Reshaping a nanobody against YoeB

The starting design is a 122-residue nanobody set against the putative mRNA interferase YoeB from Ferruginivarius sediminum. Every structure and binding change here comes from a computer model, and none has been measured. Residues are numbered sequentially along each chain, not by an antibody scheme.

Target: MRRVEFSSVARRQLARVAKKRPELLSAVFESVADLRLDPFGGLNKPEPLRGSYQGYWSIRLNKKDRLVYTVADDSILVYSVEGHYNDH

Starting design: QVQLQESGGGLVQAGGSLRLSCAASGNISEDNPMGWYRQAPGKEREFVASIIGEHTTFYADSVKGRFTISRDNAKNTVYLQMNSLKPEDTAVYYCAVGLGPNPRNLESFKYWGQGTQVTVSS

Here is the predicted structure of the unmutated complex.
Amino acid sequence: MRRVEFSSVARRQLARVAKKRPELLSAVFESVADLRLDPFGGLNKPEPLRGSYQGYWSIRLNKKDRLVYTVADDSILVYSVEGHYNDH
Amino acid sequence: QVQLQESGGGLVQAGGSLRLSCAASGNISEDNPMGWYRQAPGKEREFVASIIGEHTTFYADSVKGRFTISRDNAKNTVYLQMNSLKPEDTAVYYCAVGLGPNPRNLESFKYWGQGTQVTVSS
Repeated sequence: MRRVEFSSVARRQLARVAKKRPELLSAVFESVADLRLDPFGGLNKPEPLRGSYQGYWSIRLNKKDRLVYTVADDSILVYSVEGHYNDH
Repeated sequence: QVQLQESGGGLVQAGGSLRLSCAASGNISEDNPMGWYRQAPGKEREFVASIIGEHTTFYADSVKGRFTISRDNAKNTVYLQMNSLKPEDTAVYYCAVGLGPNPRNLESFKYWGQGTQVTVSS
């Protein structure tokens, strides 16, 4: 299983989420556990991102929020856990 | 605004090792990828390795298992440990820092060093 790393952006988001949005925090850790088992498929149905985020993937946490990540050789980097990637 | 200084290149026998270093000046976020590209005579510049933060690493297939990238965010310095060197590794090695999030795409890397020569003799 790959290690999970969090970007500095994601770490700041998680600190805020832990205080103000505990349901989102739970969704984040459940999603991360699933990604460690299968980062490219499974129940999360990850979608590849395009443009400047090419090489990153997105999974839905709820109606508004997505978890954005990339898969490295030995790790998964979670880039952001709050907000929505714009499709432009 | 970001200046990069590579060091550690040189001449080495096949099978040998070298360690490259690259110090960056200026403000760089740990989320900005730092990495190494190389260019042999008559060839295009190619990706070697990059790192986001201190632990998220990416390698070209041709160097996996032989090269190790590492980064010290406090010093804004990236390192490339090159083991089991082959003549095919002969190139000028360039340090780079990206402004975009993509750790492999040449176009994401905005700032470049002047390069350091690595020559691997047979």

All three binder loops touch the target. In CDR1, E30 forms a salt bridge with target R11, while D31 hydrogen-bonds to target S8 and the backbone of S8 and V9. In CDR2, I52 and T56 rest on target L77, F58 lies against target A72, and the H55 backbone bonds to target R3. Framework K64 pairs with target D73. In CDR3, P101 nestles against target S52, Y53 and Y56, and N102 bonds to the backbone of target Q54. Each variant carries substitutions in the binder and is compared with the parent, the best design so far.

The F58P, Y59K variant (F58->P, Y59->K) has a far looser predicted grip than the parent, and the model cannot place it reliably. Proline removes the aromatic ring from target A72 and may distort the binder's strand. Y59 only grazed target D73, and a lysine beside that acid does not rescue the variant.

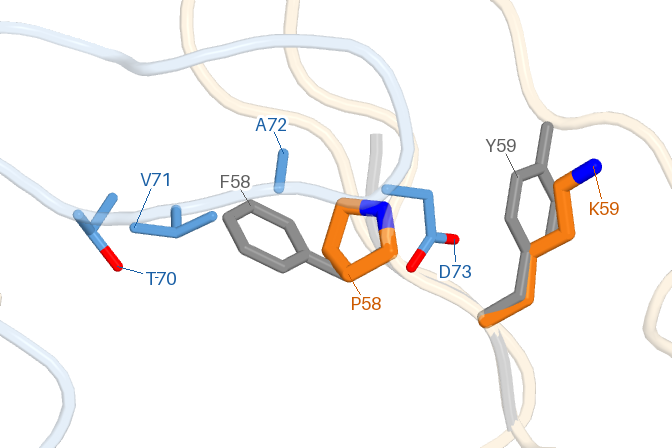
F58->P and Y59->K overlaid on the parent's pose near target A72 and D73, with old side chains gray, new ones orange and target residues blue. Dashes in these pictures mark polar contacts in a single prediction; the description keeps to bonds found in a majority of the models.

With S29->R, T56->I and F58->G, the binder is predicted to hold the target much less firmly, with no dependable placement. S29 scarcely met target S8, so the likelier costs are losing the F58 ring and the T56 hydroxyl beside target L77.

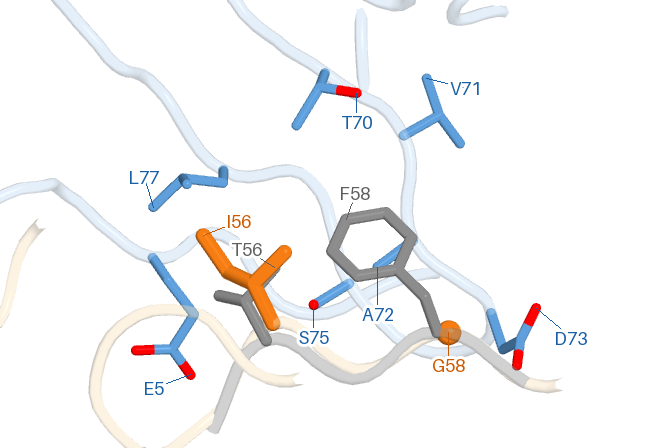
T56->I and F58->G overlaid on the parent's pose near target E5, A72 and L77.

For D31->K with F58->L, the computed call is strongly unfavorable, and the binding geometry is uncertain. Aspartate can accept hydrogen bonds from the exposed backbone at the start of a helix, which is where target S8 and V9 sit. Lysine cannot, though the smaller leucine at 58 may share the blame.

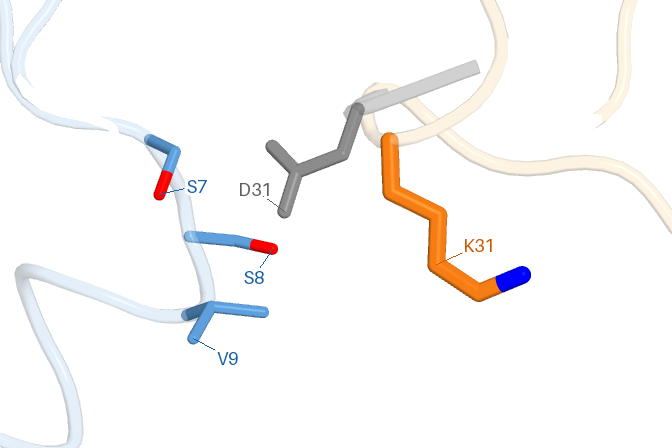
D31->K overlaid on the parent's pose beside target S7, S8 and V9.

Carrying T56->H, F58->N and K110->V, the binder is predicted to be looser than the parent. H56 spreads across target T70, V71, A72, I76 and L77 and bonds to S75, but N58 only brushes target V71 and A72. Position 110 stays clear of the interface. The extra histidine contacts perhaps fail to repay the lost phenylalanine.

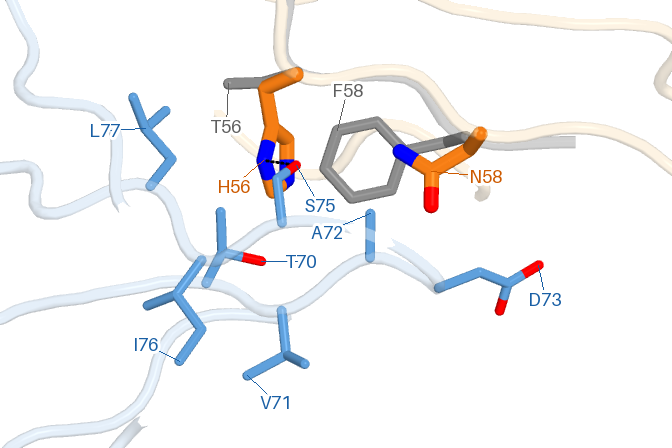
T56->H and F58->N beside target T70 to D73 and S75 to L77.

The D31->V, T56->R variant grips far more loosely in the prediction and finds no convincing position. Valine cannot make the hydrogen bonds of D31 to target S8 and V9, and arginine puts a long, charged chain where threonine lay against target L77. Either could be responsible.

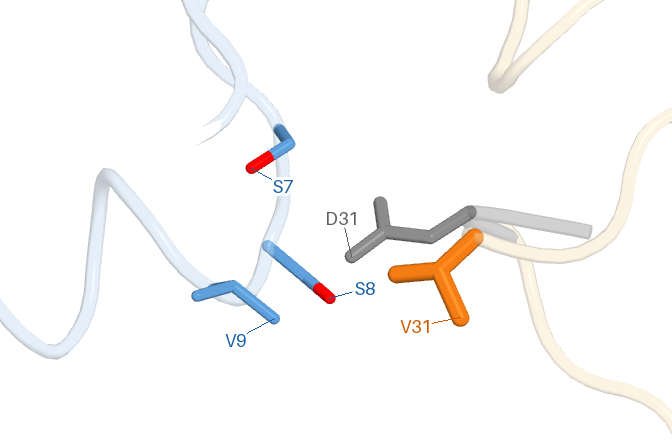
D31->V overlaid on the parent's pose beside target S7, S8 and V9.

With E54->N, N105->L and S108->F, the modelled binder holds the target more firmly. None of these positions had a lasting contact before. Now L105 leans on target Q54, and F108 covers target G51 and S52, where glycine leaves room for a ring. The backbones of N54, H55 and T56 bond to target E5, as does the T56 side chain, perhaps because a repelling negative charge has gone. The H55 bond to target R3 and the D31 packing on target S7 drop out. This variant becomes the parent.

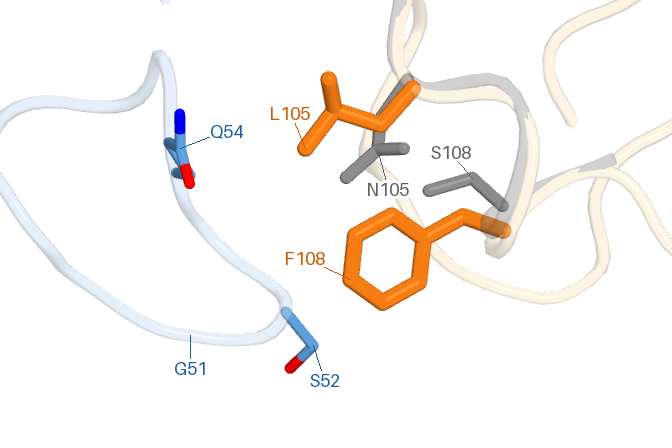
S108->F and N105->L beside target G51, S52 and Q54.

The computed call on N54->E, G98->N and L105->N is neutral, so the parent stays. Two of these undo the previous step. The bonds from binder positions 54 to 56 to target E5 vanish, while the earlier contacts with target R3 and S7 return and binder T57 gains a backbone bond to target D73. N105 hydrogen-bonds to target Q54, and N98 makes no contact. The retained F108 may therefore supply much of the earlier gain, although the new bonds could be masking a loss.

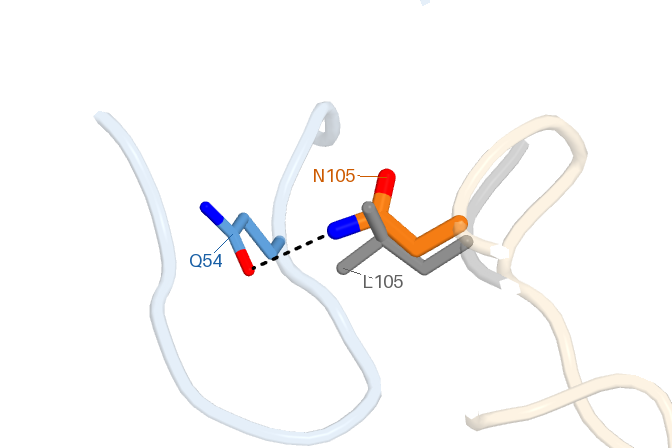
L105->N beside target Q54.

H55->S, G98->S and P103->V give a binder predicted to be tighter than the parent. Histidine lay against target E5 and bonded through its backbone, whereas the small serine bonds to both target R3 and E5 through side chain and backbone. S98 is out of contact, and V103 skims target Y56 as proline did. Binder I52 also reaches target Y79, and P101 and N102 engage target S52 more closely. Serine 55 is the most visible explanation, though it is not tested alone. All three substitutions carry forward.

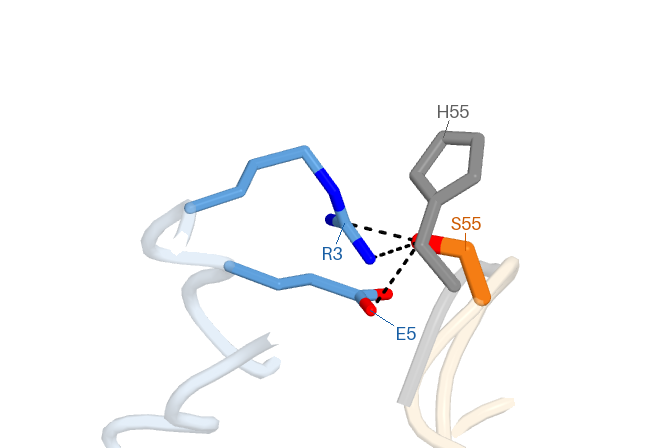
H55->S beside target R3 and E5.

The D31->Q, G53->P, S55->G variant has a far weaker predicted grip and no trustworthy placement. Glutamine lengthens and neutralizes the side chain at the target's S8 helix, and glycine strips away the hydroxyl serving target R3 and E5. Proline may also strain CDR2 where G53 just reached target E5 and L77.

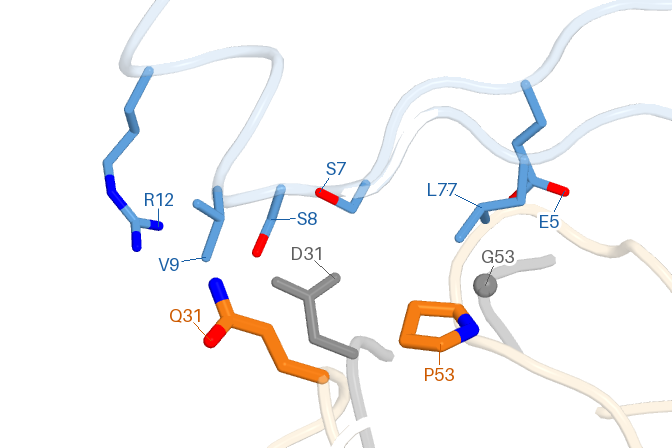
D31->Q and G53->P overlaid on the parent's pose near target E5, S7 to V9 and L77.

With G53->F, N102->H and F108->W, the predicted hold is much less firm, and the model settles on no clear arrangement. All three add bulk. Crowding is plausible near target E5 and L77, or along the target's G51 to Q54 loop, where N102 made backbone-directed hydrogen bonds and F108 already lay flush.

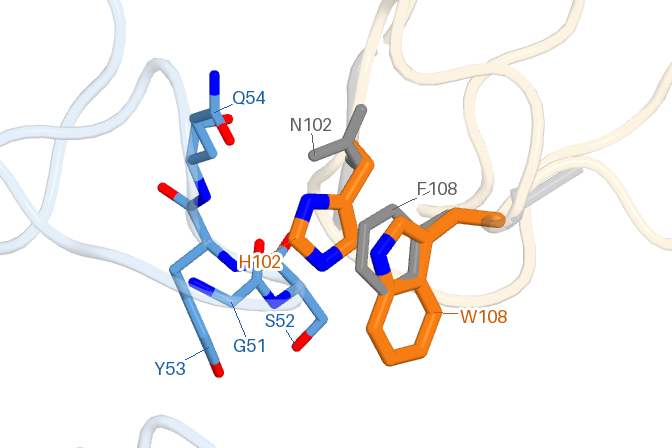
N102->H and F108->W overlaid on the parent's pose along target G51 to Q54.

For E30->P, T56->S and N102->L, the computed call is strongly unfavorable, with the docking left in doubt. Proline cannot keep the salt bridge to target R11, serine lacks the methyl group that threonine offers near target L77, and leucine has no amide for the backbone of target S52 and Q54. Their separate costs are unknown.

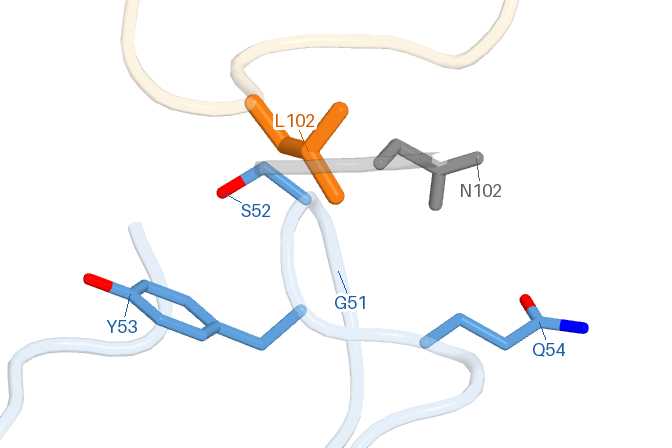
N102->L overlaid on the parent's pose along target G51 to Q54.

With N54->E, S55->H and F58->Y, the binder is expected to be far looser than the parent. Yet E54 keeps its backbone bond to target E5, H55 still bonds to target R3 and E5, and Y58 adds bonds to target T70 and the V71 backbone. These contacts do not explain so large a drop. Losing the serine side-chain bond to target E5 may contribute, as may burying the tyrosine hydroxyl.

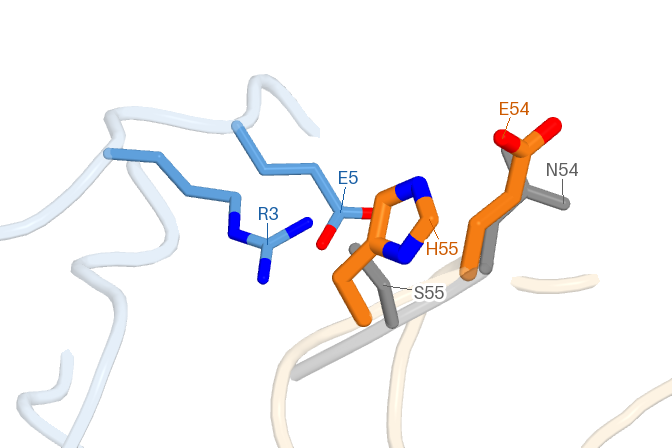
S55->H and N54->E beside target R3 and E5.

The S29->F, L106->P variant has a tighter predicted grip and becomes the parent. Neither position keeps contact with the target before or after, so the contacts offer no explanation. Proline might steady CDR3, but that is conjecture.

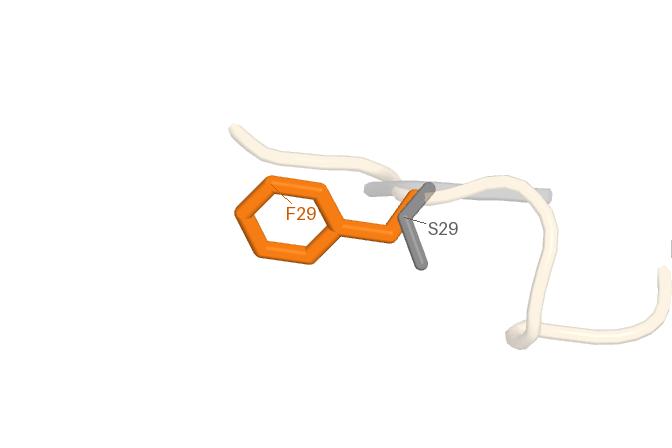
S29->F, with no target residue close enough to be drawn.

With F58->H and P101->F, the modelled binder holds much less firmly and cannot be positioned with confidence. P101 fitted among target S52, Y53, Y56 and Y79, a niche probably too snug for phenylalanine. Histidine also brings polarity to the patch at target T70, V71 and A72 that F58 covered.

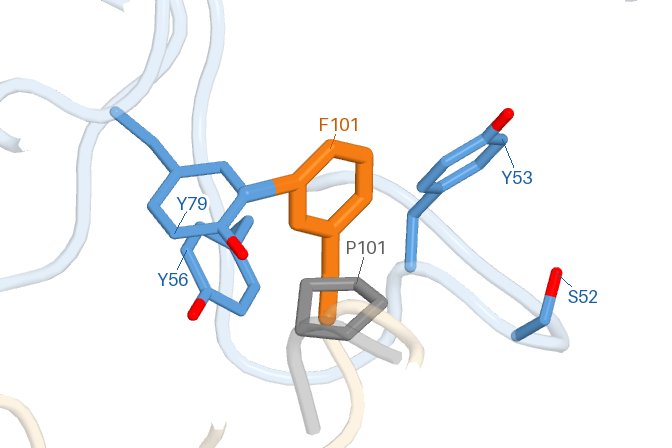
P101->F overlaid on the parent's pose among target S52, Y53, Y56 and Y79.

The computed call on T56->I with F108->L is strongly unfavorable, and no reliable complex emerges. Isoleucine keeps threonine's branching but lacks the hydroxyl that bonds to target E5. Leucine stays hydrophobic but gives up the flat ring over target G51 and S52. Greasiness alone seems insufficient at one or both sites.

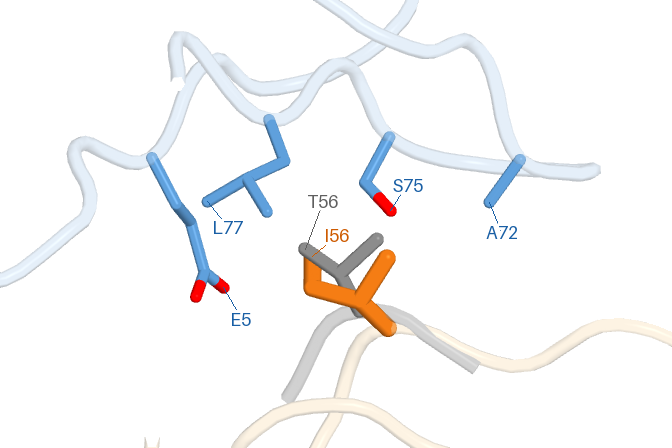
T56->I overlaid on the parent's pose near target E5, A72, S75 and L77.

N102->S and F108->H leave the binder predicted to be looser than the parent. S102 loses the bonds to the backbone of target S52 and Q54, probably because it is too short, and H108 only grazes target G51 and S52. Both weaken contact with the same loop.

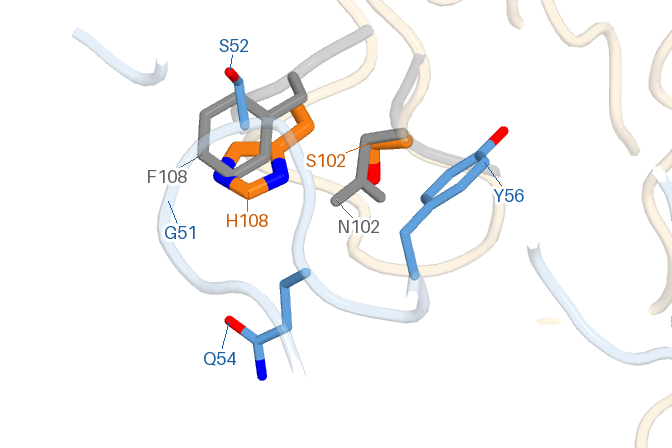
N102->S and F108->H near target G51, S52, Q54 and Y56.

The best design overall is the parent produced by S29->F and L106->P, which also carries E54->N, H55->S, G98->S, P103->V, N105->L and S108->F. It is predicted to bind far better than the start, with a confidently modelled interface.

Final design: QVQLQESGGGLVQAGGSLRLSCAASGNIFEDNPMGWYRQAPGKEREFVASIIGNSTTFYADSVKGRFTISRDNAKNTVYLQMNSLKPEDTAVYYCAVSLGPNVRLPEFFKYWGQGTQVTVSS

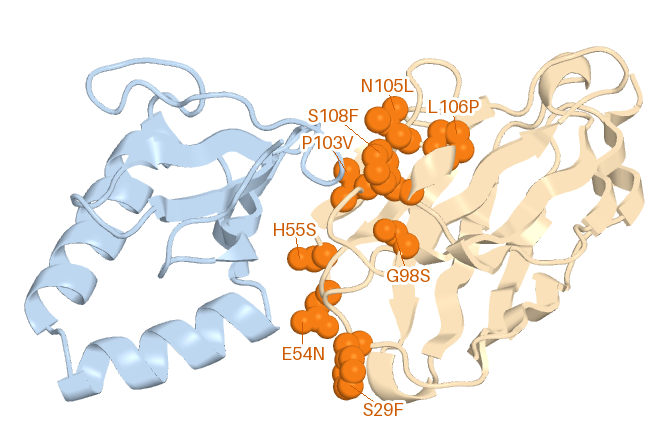
The whole final complex, with the target pale blue, the binder pale orange and side chains that differ from the start as orange spheres.

The predictions favor a binder that meets the target's S8 to R11 helix with acidic E30 and D31, and pairs K64 with target D73. At target R3 and E5, they favor the small hydroxyl side chains of S55 and T56, next to neutral N54. Hydrophobic I52 suits target L77 and Y79, and F58 suits target T70 to A72. Along the target's G51 to Y56 stretch, they favor compact P101, an amide at 102 and a phenyl ring at 108, while 105 accepts leucine or asparagine. They discourage removing the CDR1 acids, adding bulk at 53, 101 or 102, and replacing T56, F58 or F108, even with close relatives. Because the substitutions come in groups, these preferences describe combinations more securely than single residues.